The starting design was a largely helical minibinder of 92 residues, modelled against the ATP-dependent Clp protease adapter protein ClpS from Allokutzneria.

Target sequence: MNDASWRVLVWDDDVNTTHVVQYVLYRVCGMSLIDAARTMIMIHQQGYAEVARFSERSDAERLVSGLMVCGLRGGLARVEAVTVG

Starting design: MSEEEIELYWEIVLEGIANSEKPPKYSPPELTKKKIQEFAEENVPPEEEKKFAEIGLKVAKRLMKKVKNPDGLRYLRNEKEILEELIEEYDQ

The predicted pose of the binder on its target:
Amino acid sequence: MNDASWRVLVWDDDVNTTHVVQYVLYRVCGMSLIDAARTMIMIHQQGYAEVARFSERSDAERLVSGLMVCGLRGGLARVEAVTVG
Amino acid sequence: MSEEEIELYWEIVLEGIANSEKPPKYSPPELTKKKIQEFAEENVPPEEEKKFAEIGLKVAKRLMKKVKNPDGLRYLRNEKEILEELIEEYDQ
Repeated sequence: MNDASWRVLVWDDDVNTTHVVQYVLYRVCGMSLIDAARTMIMIHQQGYAEVARFSERSDAERLVSGLMVCGLRGGLARVEAVTVG
Repeated sequence: MSEEEIELYWEIVLEGIANSEKPPKYSPPELTKKKIQEFAEENVPPEEEKKFAEIGLKVAKRLMKKVKNPDGLRYLRNEKEILEELIEEYDQ
């Protein structure tokens, strides 16, 4: 069974303020307030951050959808898995 | 949250944005105030919500003495004004 990890990413954008980004990370991703603040700073300074990982793509897609409903730029990336050959 | 954790939170946010090379985005005052209130409501007892904002104001004032770049100072000044308004509302 190939287990691929799915990264949920959030990109910086020109619309959402620092407090809105923190709120969404806190409320939707379930981060502590300290972690939401750190992640928001990373998004601001580096343009993006990983906010979660899931083994199942559908769970990652649900989180991406939740983030986008709240107005953030979210997306998926697959963590490269070692394929058993 | 303890007072130390609240202070760390505000330092991460305010210093991180104020000292960032990328200019801070405009923060609509009423939306910002609402989000700060919601953070306090979720993280401290009701009797400590004013203290959450007061610690933020303390950190903002402290950073305004250190930060030199104009965009960072404008950001801190705007946050300071929002926090002052919020503290006044708690005094009602």

The binder's first helix laid L8, Y9, I12, V13 and I17 across a mostly nonpolar target surface that included L33, I34, A37, M40 and I41. In the following loop, S20 hydrogen-bonded to target H44, while K22 and K25 formed salt bridges with target D12. The second helix ran along target H19, Q22, Y23, Y26 and R27.

All structures and effects on binding were computed, not measured, and may be mistaken. Each round changed the best binder so far, called the reference, and was judged against it.

## Round 1

Four changes were made: Y to L at position 9, L to D at 31, E to D at 38 and F to T at 39. Binder Y9 had hydrogen-bonded to target Q22 and rested on L33 and A37. In the second helix, L31 had grazed target V20, E38 had met target Y23, and F39 had covered target Q22, Y23 and L33.

The set was predicted to weaken binding greatly, and the binder could not be placed reliably. Losing two aromatic rings may have hollowed out the interface, although no change was isolated.

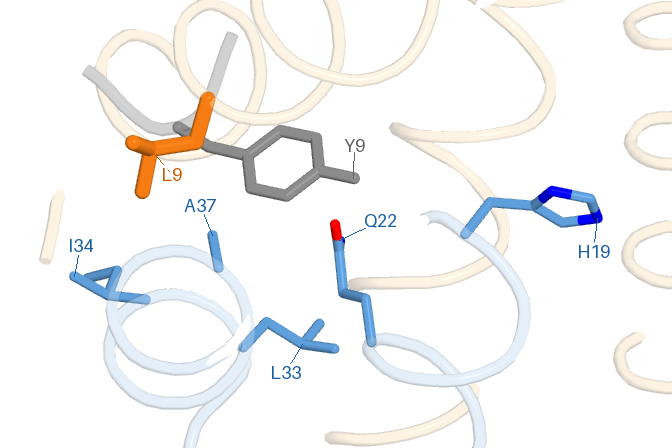
Y to L at position 9 near target Q22, L33 and A37, with the old side chain gray, the new one orange and target residues blue. Here and below, any dashes link polar atoms that lie close in one sampled model; the text counts only contacts that most of the models share.

## Round 2

The change was E to N at position 79, in the fourth helix, where the glutamate had only brushed target H19. It was computed to be highly unfavorable. No dependable arrangement emerged, and so faint a contact does not explain the loss, though the negative charge may have mattered.

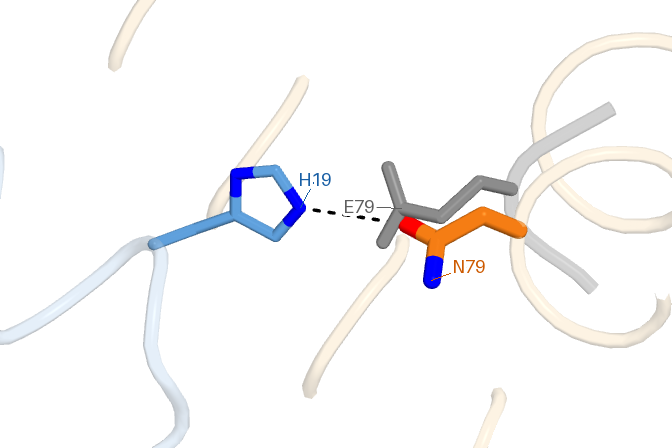
E to N at position 79 beside target H19.

## Round 3

The same glutamate at the edge of target H19 was changed again, E to F at position 79. Predicted binding fell sharply, leaving the binder's position uncertain. Since a polar amide and an aromatic ring fared alike, the missing carboxylate was a plausible common cause.

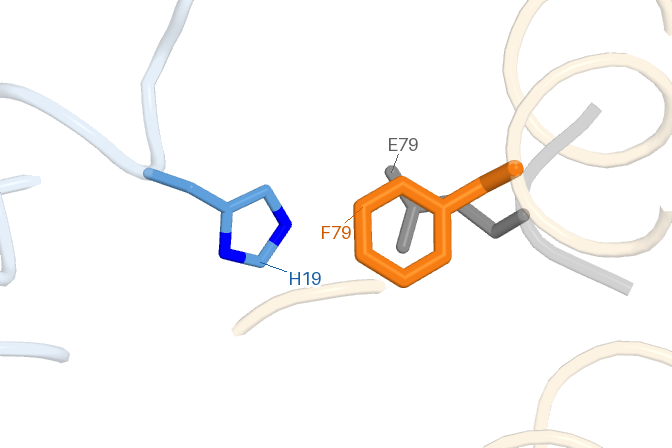
E to F at position 79 beside target H19.

## Round 4

At the end of the second helix, N to L at position 43 replaced a residue lying against target L33. This was predicted to weaken binding severely, and no trustworthy complex resulted. Leucine would ordinarily suit a nonpolar neighbor, so the contact offers no explanation.

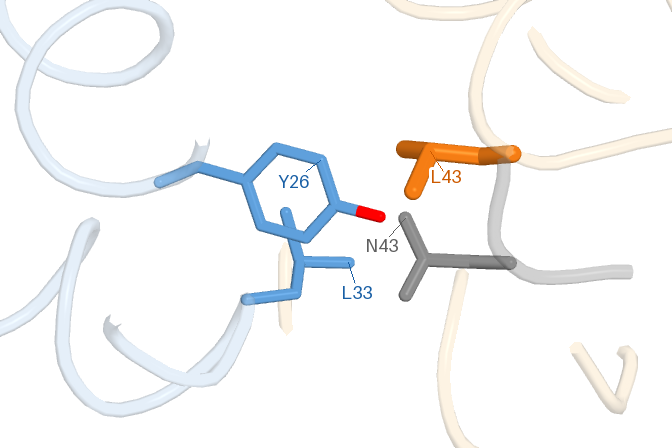
N to L at position 43 with target Y26 and L33.

## Round 5

This round combined Y to F at position 9, V to A at 13, S to N at 20 and E to K at 38. Binder Y9 and S20 had hydrogen-bonded to target Q22 and H44, respectively, V13 had touched target A37 and M40, and E38 had leaned on target Y23.

The combination was computed to be strongly unfavorable. Its contacts were unresolved, but alanine may have left a gap, and the lysine may have been repelled by target R27.

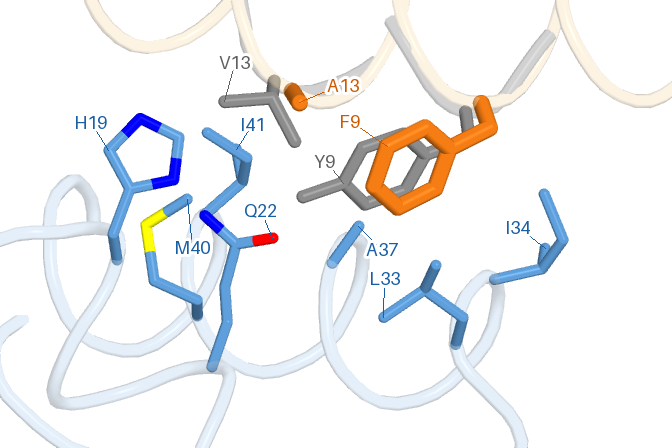
Y to F at position 9 and V to A at 13, overlaid on the reference pose near target Q22, L33, A37 and M40.

## Round 6

Y to M at position 9 exchanged the ring that had contacted target Q22, L33 and A37 for a flexible chain. The change was predicted to weaken binding.

Methionine still reached target Q22 and L33, but lost A37 and the hydrogen bond to Q22. The binder shifted, gaining contacts such as its P24 with target H44 while losing the backbone hydrogen bond from its G16 to target Q45. A rigid ring probably seated the first helix better.

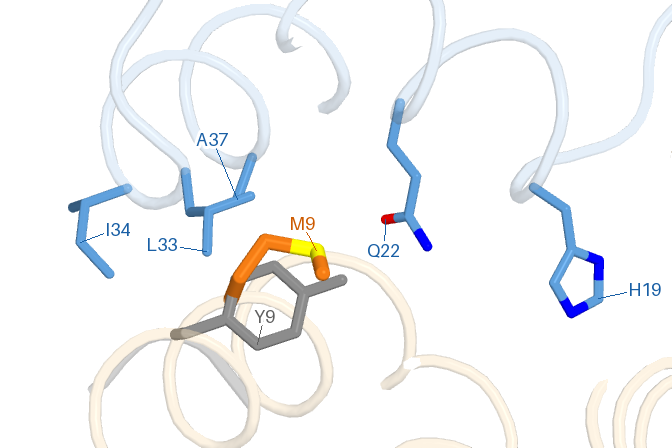
Y to M at position 9 among target Q22, L33 and A37.

## Round 7

G to N at position 16 added a side chain where the first helix's backbone had hydrogen-bonded to target Q45. The computed effect was very unfavorable, with no well-defined binding mode. Glycine may have allowed a close approach to target I41 and Q45 that asparagine obstructed.

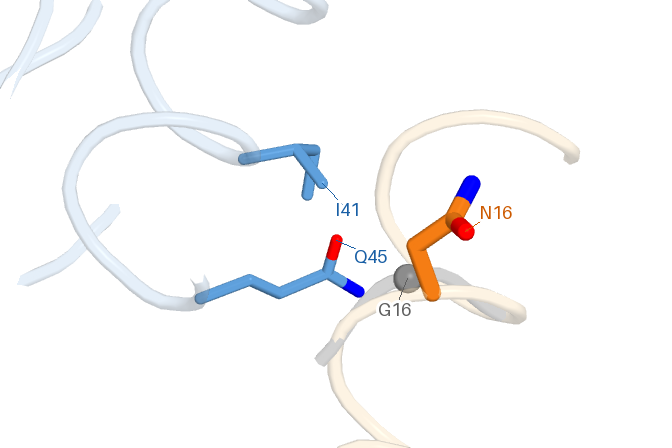
G to N at position 16 near target I41 and Q45.

## Round 8

The changes were Y to Q at position 9, W to I at 10, K to S at 25 and Y to L at 26. Binder Y9 had sat against target Q22, L33 and A37, while K25 had paired with target D12 and bonded to the backbone of D13 and N16. Binder W10 and Y26 had skimmed target H19 and T17, respectively.

Together they were predicted to weaken binding substantially, and the new interface could not be defined. Removing three aromatic residues and a lysine could have disturbed both the binder's fold and its contacts.

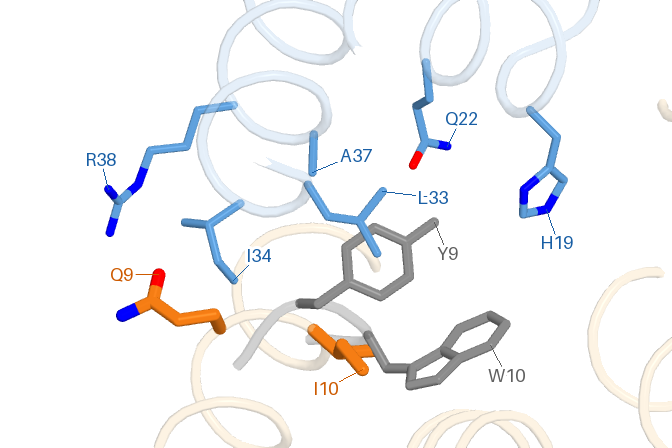
Y to Q at position 9 and W to I at 10, overlaid on the reference pose near target H19, Q22, L33 and A37.

## Round 9

G to L at position 16 was joined by S to Y at 20, F to S at 39 and E to L at 79. Binder G16 and S20 had hydrogen-bonded to target Q45 and H44, F39 had rested on target Q22, Y23 and L33, and E79 had grazed target H19.

The variant was computed to be far less favorable and had no reliable placement. Crowding at positions 16 and 20, a cavity at 39 or the lost charge at 79 could each have contributed.

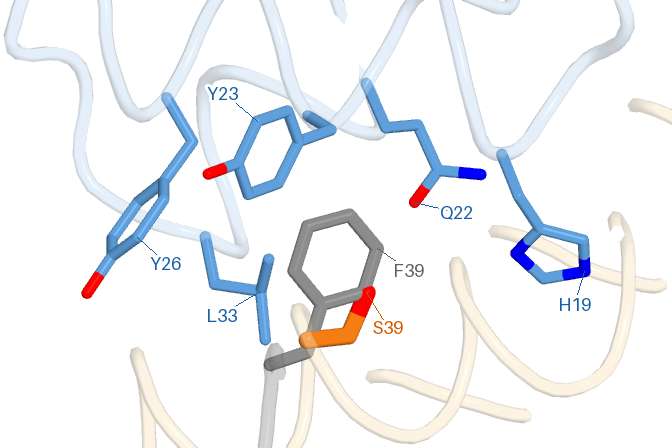
F to S at position 39, overlaid on the reference pose near target Q22, Y23 and L33.

## Round 10

Early in the first helix, E to M at position 5 altered a residue that had scarcely reached target I34. A large weakening of binding was predicted.

Methionine did settle against I34, but binder K22 and K25 both lost their salt bridges to target D12, and K22 no longer lay against target H44. These distant losses apparently outweighed the local gain.

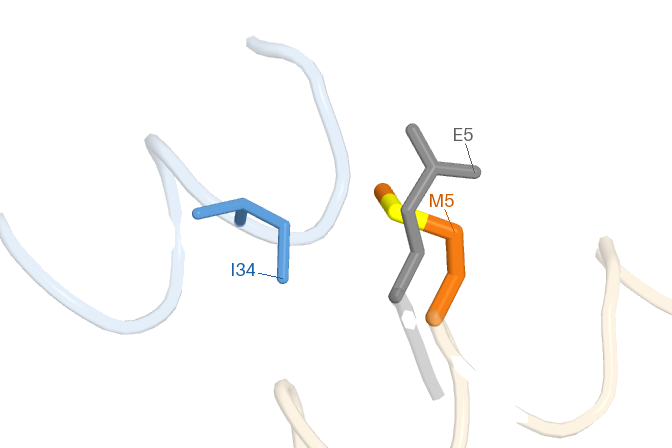
E to M at position 5 beside target I34.

## Round 11

This round made Y to F at position 9, K to M at 35, F to Y at 39 and V to S at 44. Both aromatic residues had touched target Q22 and L33, K35 had lain along target H19 and Y23, and the loop residue V44 had lacked a lasting target contact.

The changes were computed to be markedly unfavorable. With the complex left uncertain, no contact could explain the result.

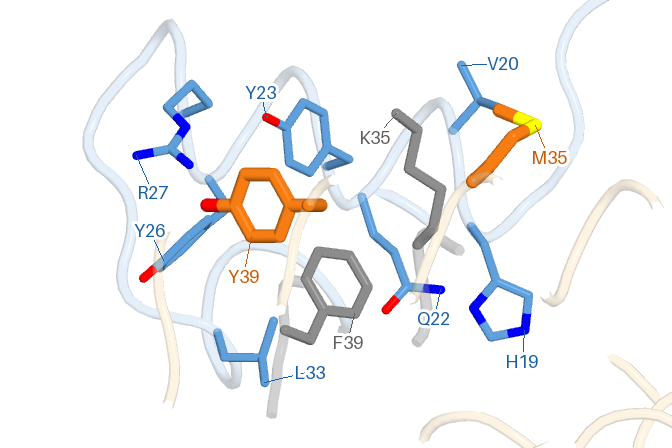
F to Y at position 39 and K to M at 35, overlaid on the reference pose near target H19, Y23, Y26 and L33.

## Round 12

Y to F at position 9 and F to Y at 39 were now combined with E to R at 11 and T to V at 32. The two rings had shared target Q22 and L33, T32 had touched target H19, and E11, in the first helix, had no consistent target partner.

This set was predicted to strengthen binding and became the reference. Binder F9 kept its packing without the hydrogen bond, Y39 met target Y23, Y26 and L33, V32 stayed on target H19, and R11 remained off the interface. Binder E38 gained a hydrogen bond to target Y23 and a salt bridge to R27, and binder E42 gained a hydrogen bond to target Y26. Meanwhile, binder K25 lost its bonds to target D12 and D13, and binder I17 left target H44.

A better-anchored second helix may explain the gain, though no single change can be credited. The contrast with round 11 suggests that the changes accompanying the aromatic pair mattered.

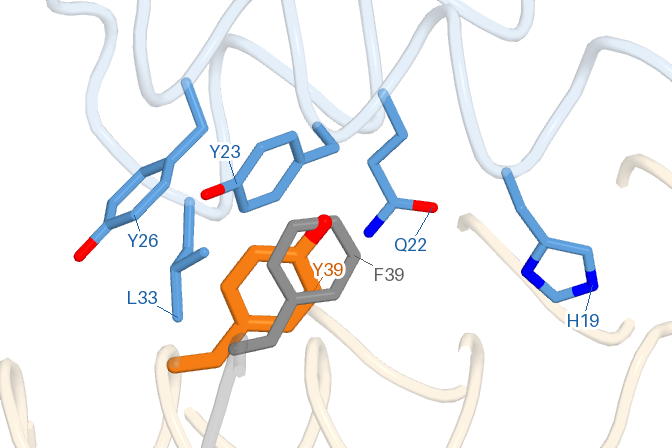
F to Y at position 39 with target Y23, Y26 and L33.

## Round 13

E to K at position 21 reversed the charge of a loop residue that had made no persistent target contact. The change was computed to be highly favorable and was carried into the reference.

K21 made no lasting contact either, but nearby binder K25 came to lie against target D14, V15 and T17. A more positive loop may have better suited the target's acidic stretch from D12 to D14.

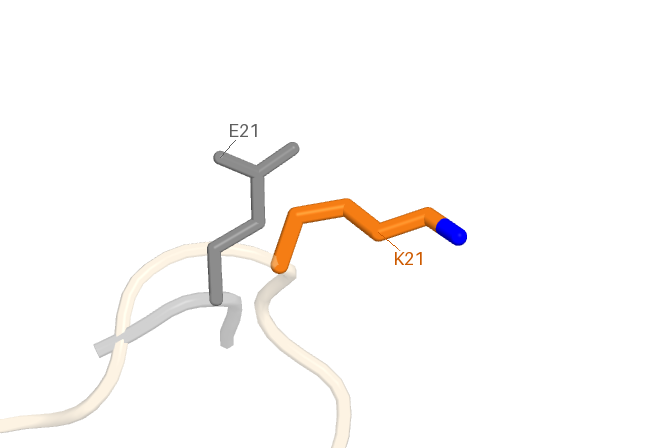
E to K at position 21, with no target residue near enough to be drawn.

## Round 14

The changes were E to V at position 5, F to L at 9, E to K at 42 and E to M at 79. In the reference, E5 had touched target I34, and F9 had covered target Q22, L33 and A37. Binder E42 had bonded to target Y26 and R27, and E79 to target H19.

Binding was predicted to weaken drastically, and no credible complex was obtained. Likely causes included the lost ring, the lost polar bonds and a lysine facing target R27.

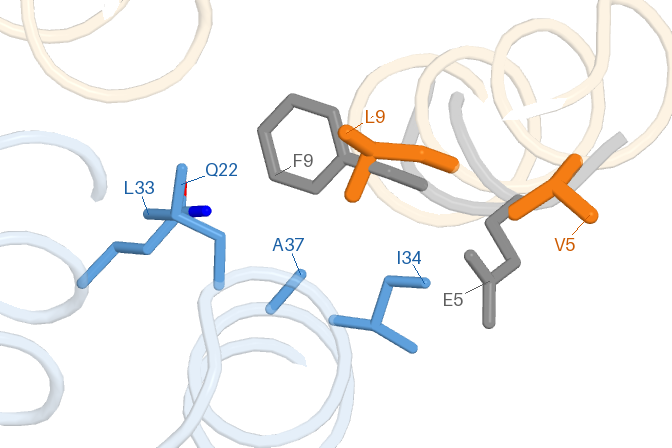
F to L at position 9 and E to V at 5 near target Q22, L33, I34 and A37.

## Round 15

K to T at position 22 came with S to Q at 27, Y to L at 39 and E to H at 79. Binder K22 had engaged target D12 and H44, S27 had hydrogen-bonded to target T17 and H19, Y39 had rested on target Y23, Y26 and L33, and E79 had bonded to target H19.

The result was computed to be strongly unfavorable. Binder L39 and H79 kept their predecessors' partners, but T22 held target H44 without the D12 salt bridge, and Q27 merely touched target T17. Target I34 also lost binder M1 and E5. The loop's missing polar bonds were a plausible cause.

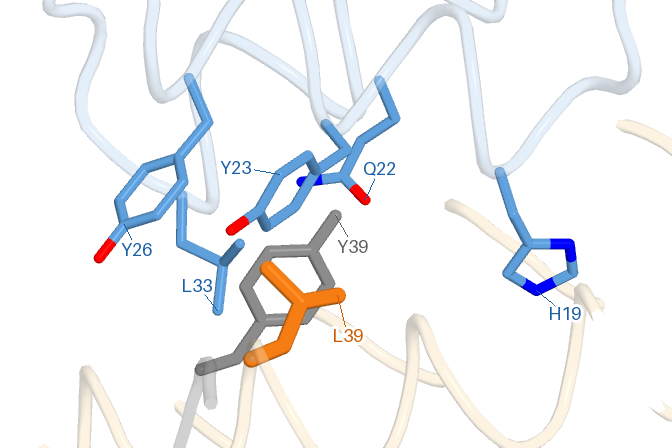
Y to L at position 39 with target Y23, Y26 and L33.

## Round 16

This round introduced M to Y at position 1, E to K at 5, Y to V at 39 and E to Y at 42. Binder M1 had touched target L33 and shared I34 with binder E5, while Y39 and E42 together had engaged target Y23, Y26, R27 and L33.

The set was predicted to weaken binding greatly. The binder moved, with Y1 meeting target Y26 and L33, and V39 meeting target Y23, V24 and C70. Its K5 made only glancing contact, Y42 found no stable partner, and S27 lost its hydrogen bonds. The second helix had probably lost its anchors.

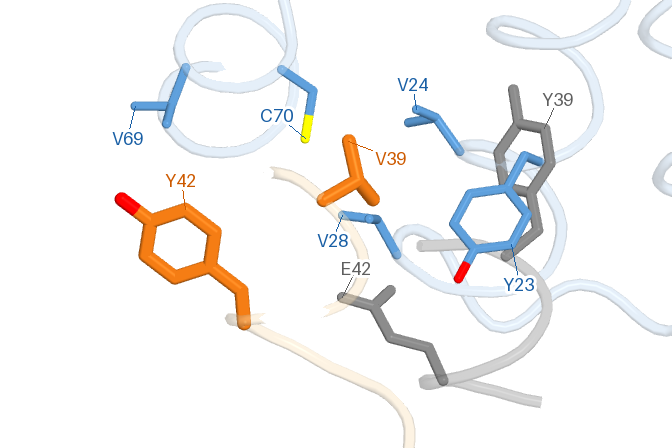
Y to V at position 39 and E to Y at 42, with the old binder overlaid on the new pose near target Y23, V24 and C70.

## Round 17

The changes were E to Q at position 5, V to Y at 13, V to E at 32 and A to I at 53. Binder E5 had touched target I34, V13 had fitted against target A37 and M40, and V32 had met target H19. A53, in the third helix, had no regular target contact.

The computed effect was very unfavorable. Binder Y13 lay against target H19 and Q22 instead, and F9 lost target Q22 and A37. Binder Q5 and E32 only skimmed their former partners, and I53 stayed off the interface. Tyrosine may have been too bulky for the valine's site.

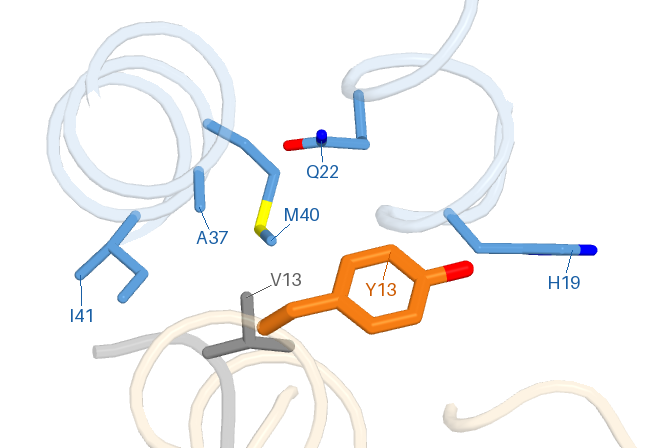
V to Y at position 13 with target H19, Q22, A37 and M40.

## The final design and the target's preferences

The best design came from round 13 and was predicted to bind far more strongly than the start. It carried Y to F at position 9, E to R at 11, E to K at 21, T to V at 32 and F to Y at 39.

Final design: MSEEEIELFWRIVLEGIANSKKPPKYSPPELVKKKIQEYAEENVPPEEEKKFAEIGLKVAKRLMKKVKNPDGLRYLRNEKEILEELIEEYDQ

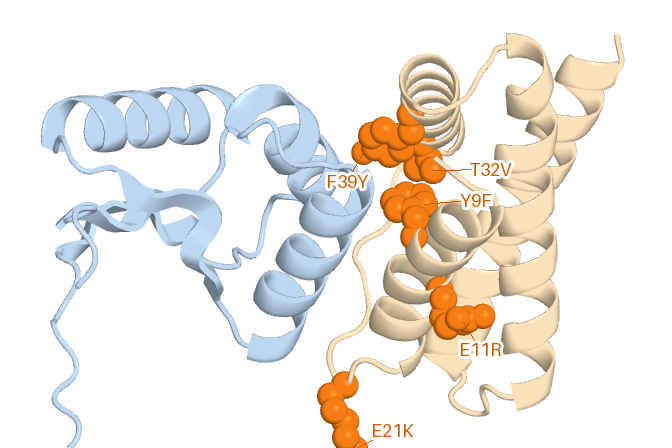
The whole final complex, with the target pale blue, the binder pale orange and side chains that differ from the start as orange spheres.

The predictions favored a closely fitted, nonpolar first helix, with an aromatic ring at position 9 against target Q22, L33 and A37, a compact valine at 13, isoleucines at 12 and 17, and glycine at 16 beside target Q45. On the second helix, they favored an aromatic residue at 39 flanked by glutamates at 38 and 42, facing target Y23, Y26 and R27. In the loop, lysines at 21, 22 and 25 appeared to suit the target's acidic stretch, while serines at 20 and 27 supplied hydrogen bonds. Target H19 was held by binder S27, V32, K35 and E79.

Single changes argued against methionine at 5 or 9, asparagine at 16, leucine at 43 and replacing the glutamate at 79. Less certainly, because those changes came in groups, the predictions also disfavored bulk at 13, nonaromatic residues at 39 and positive charge at 38 or 42.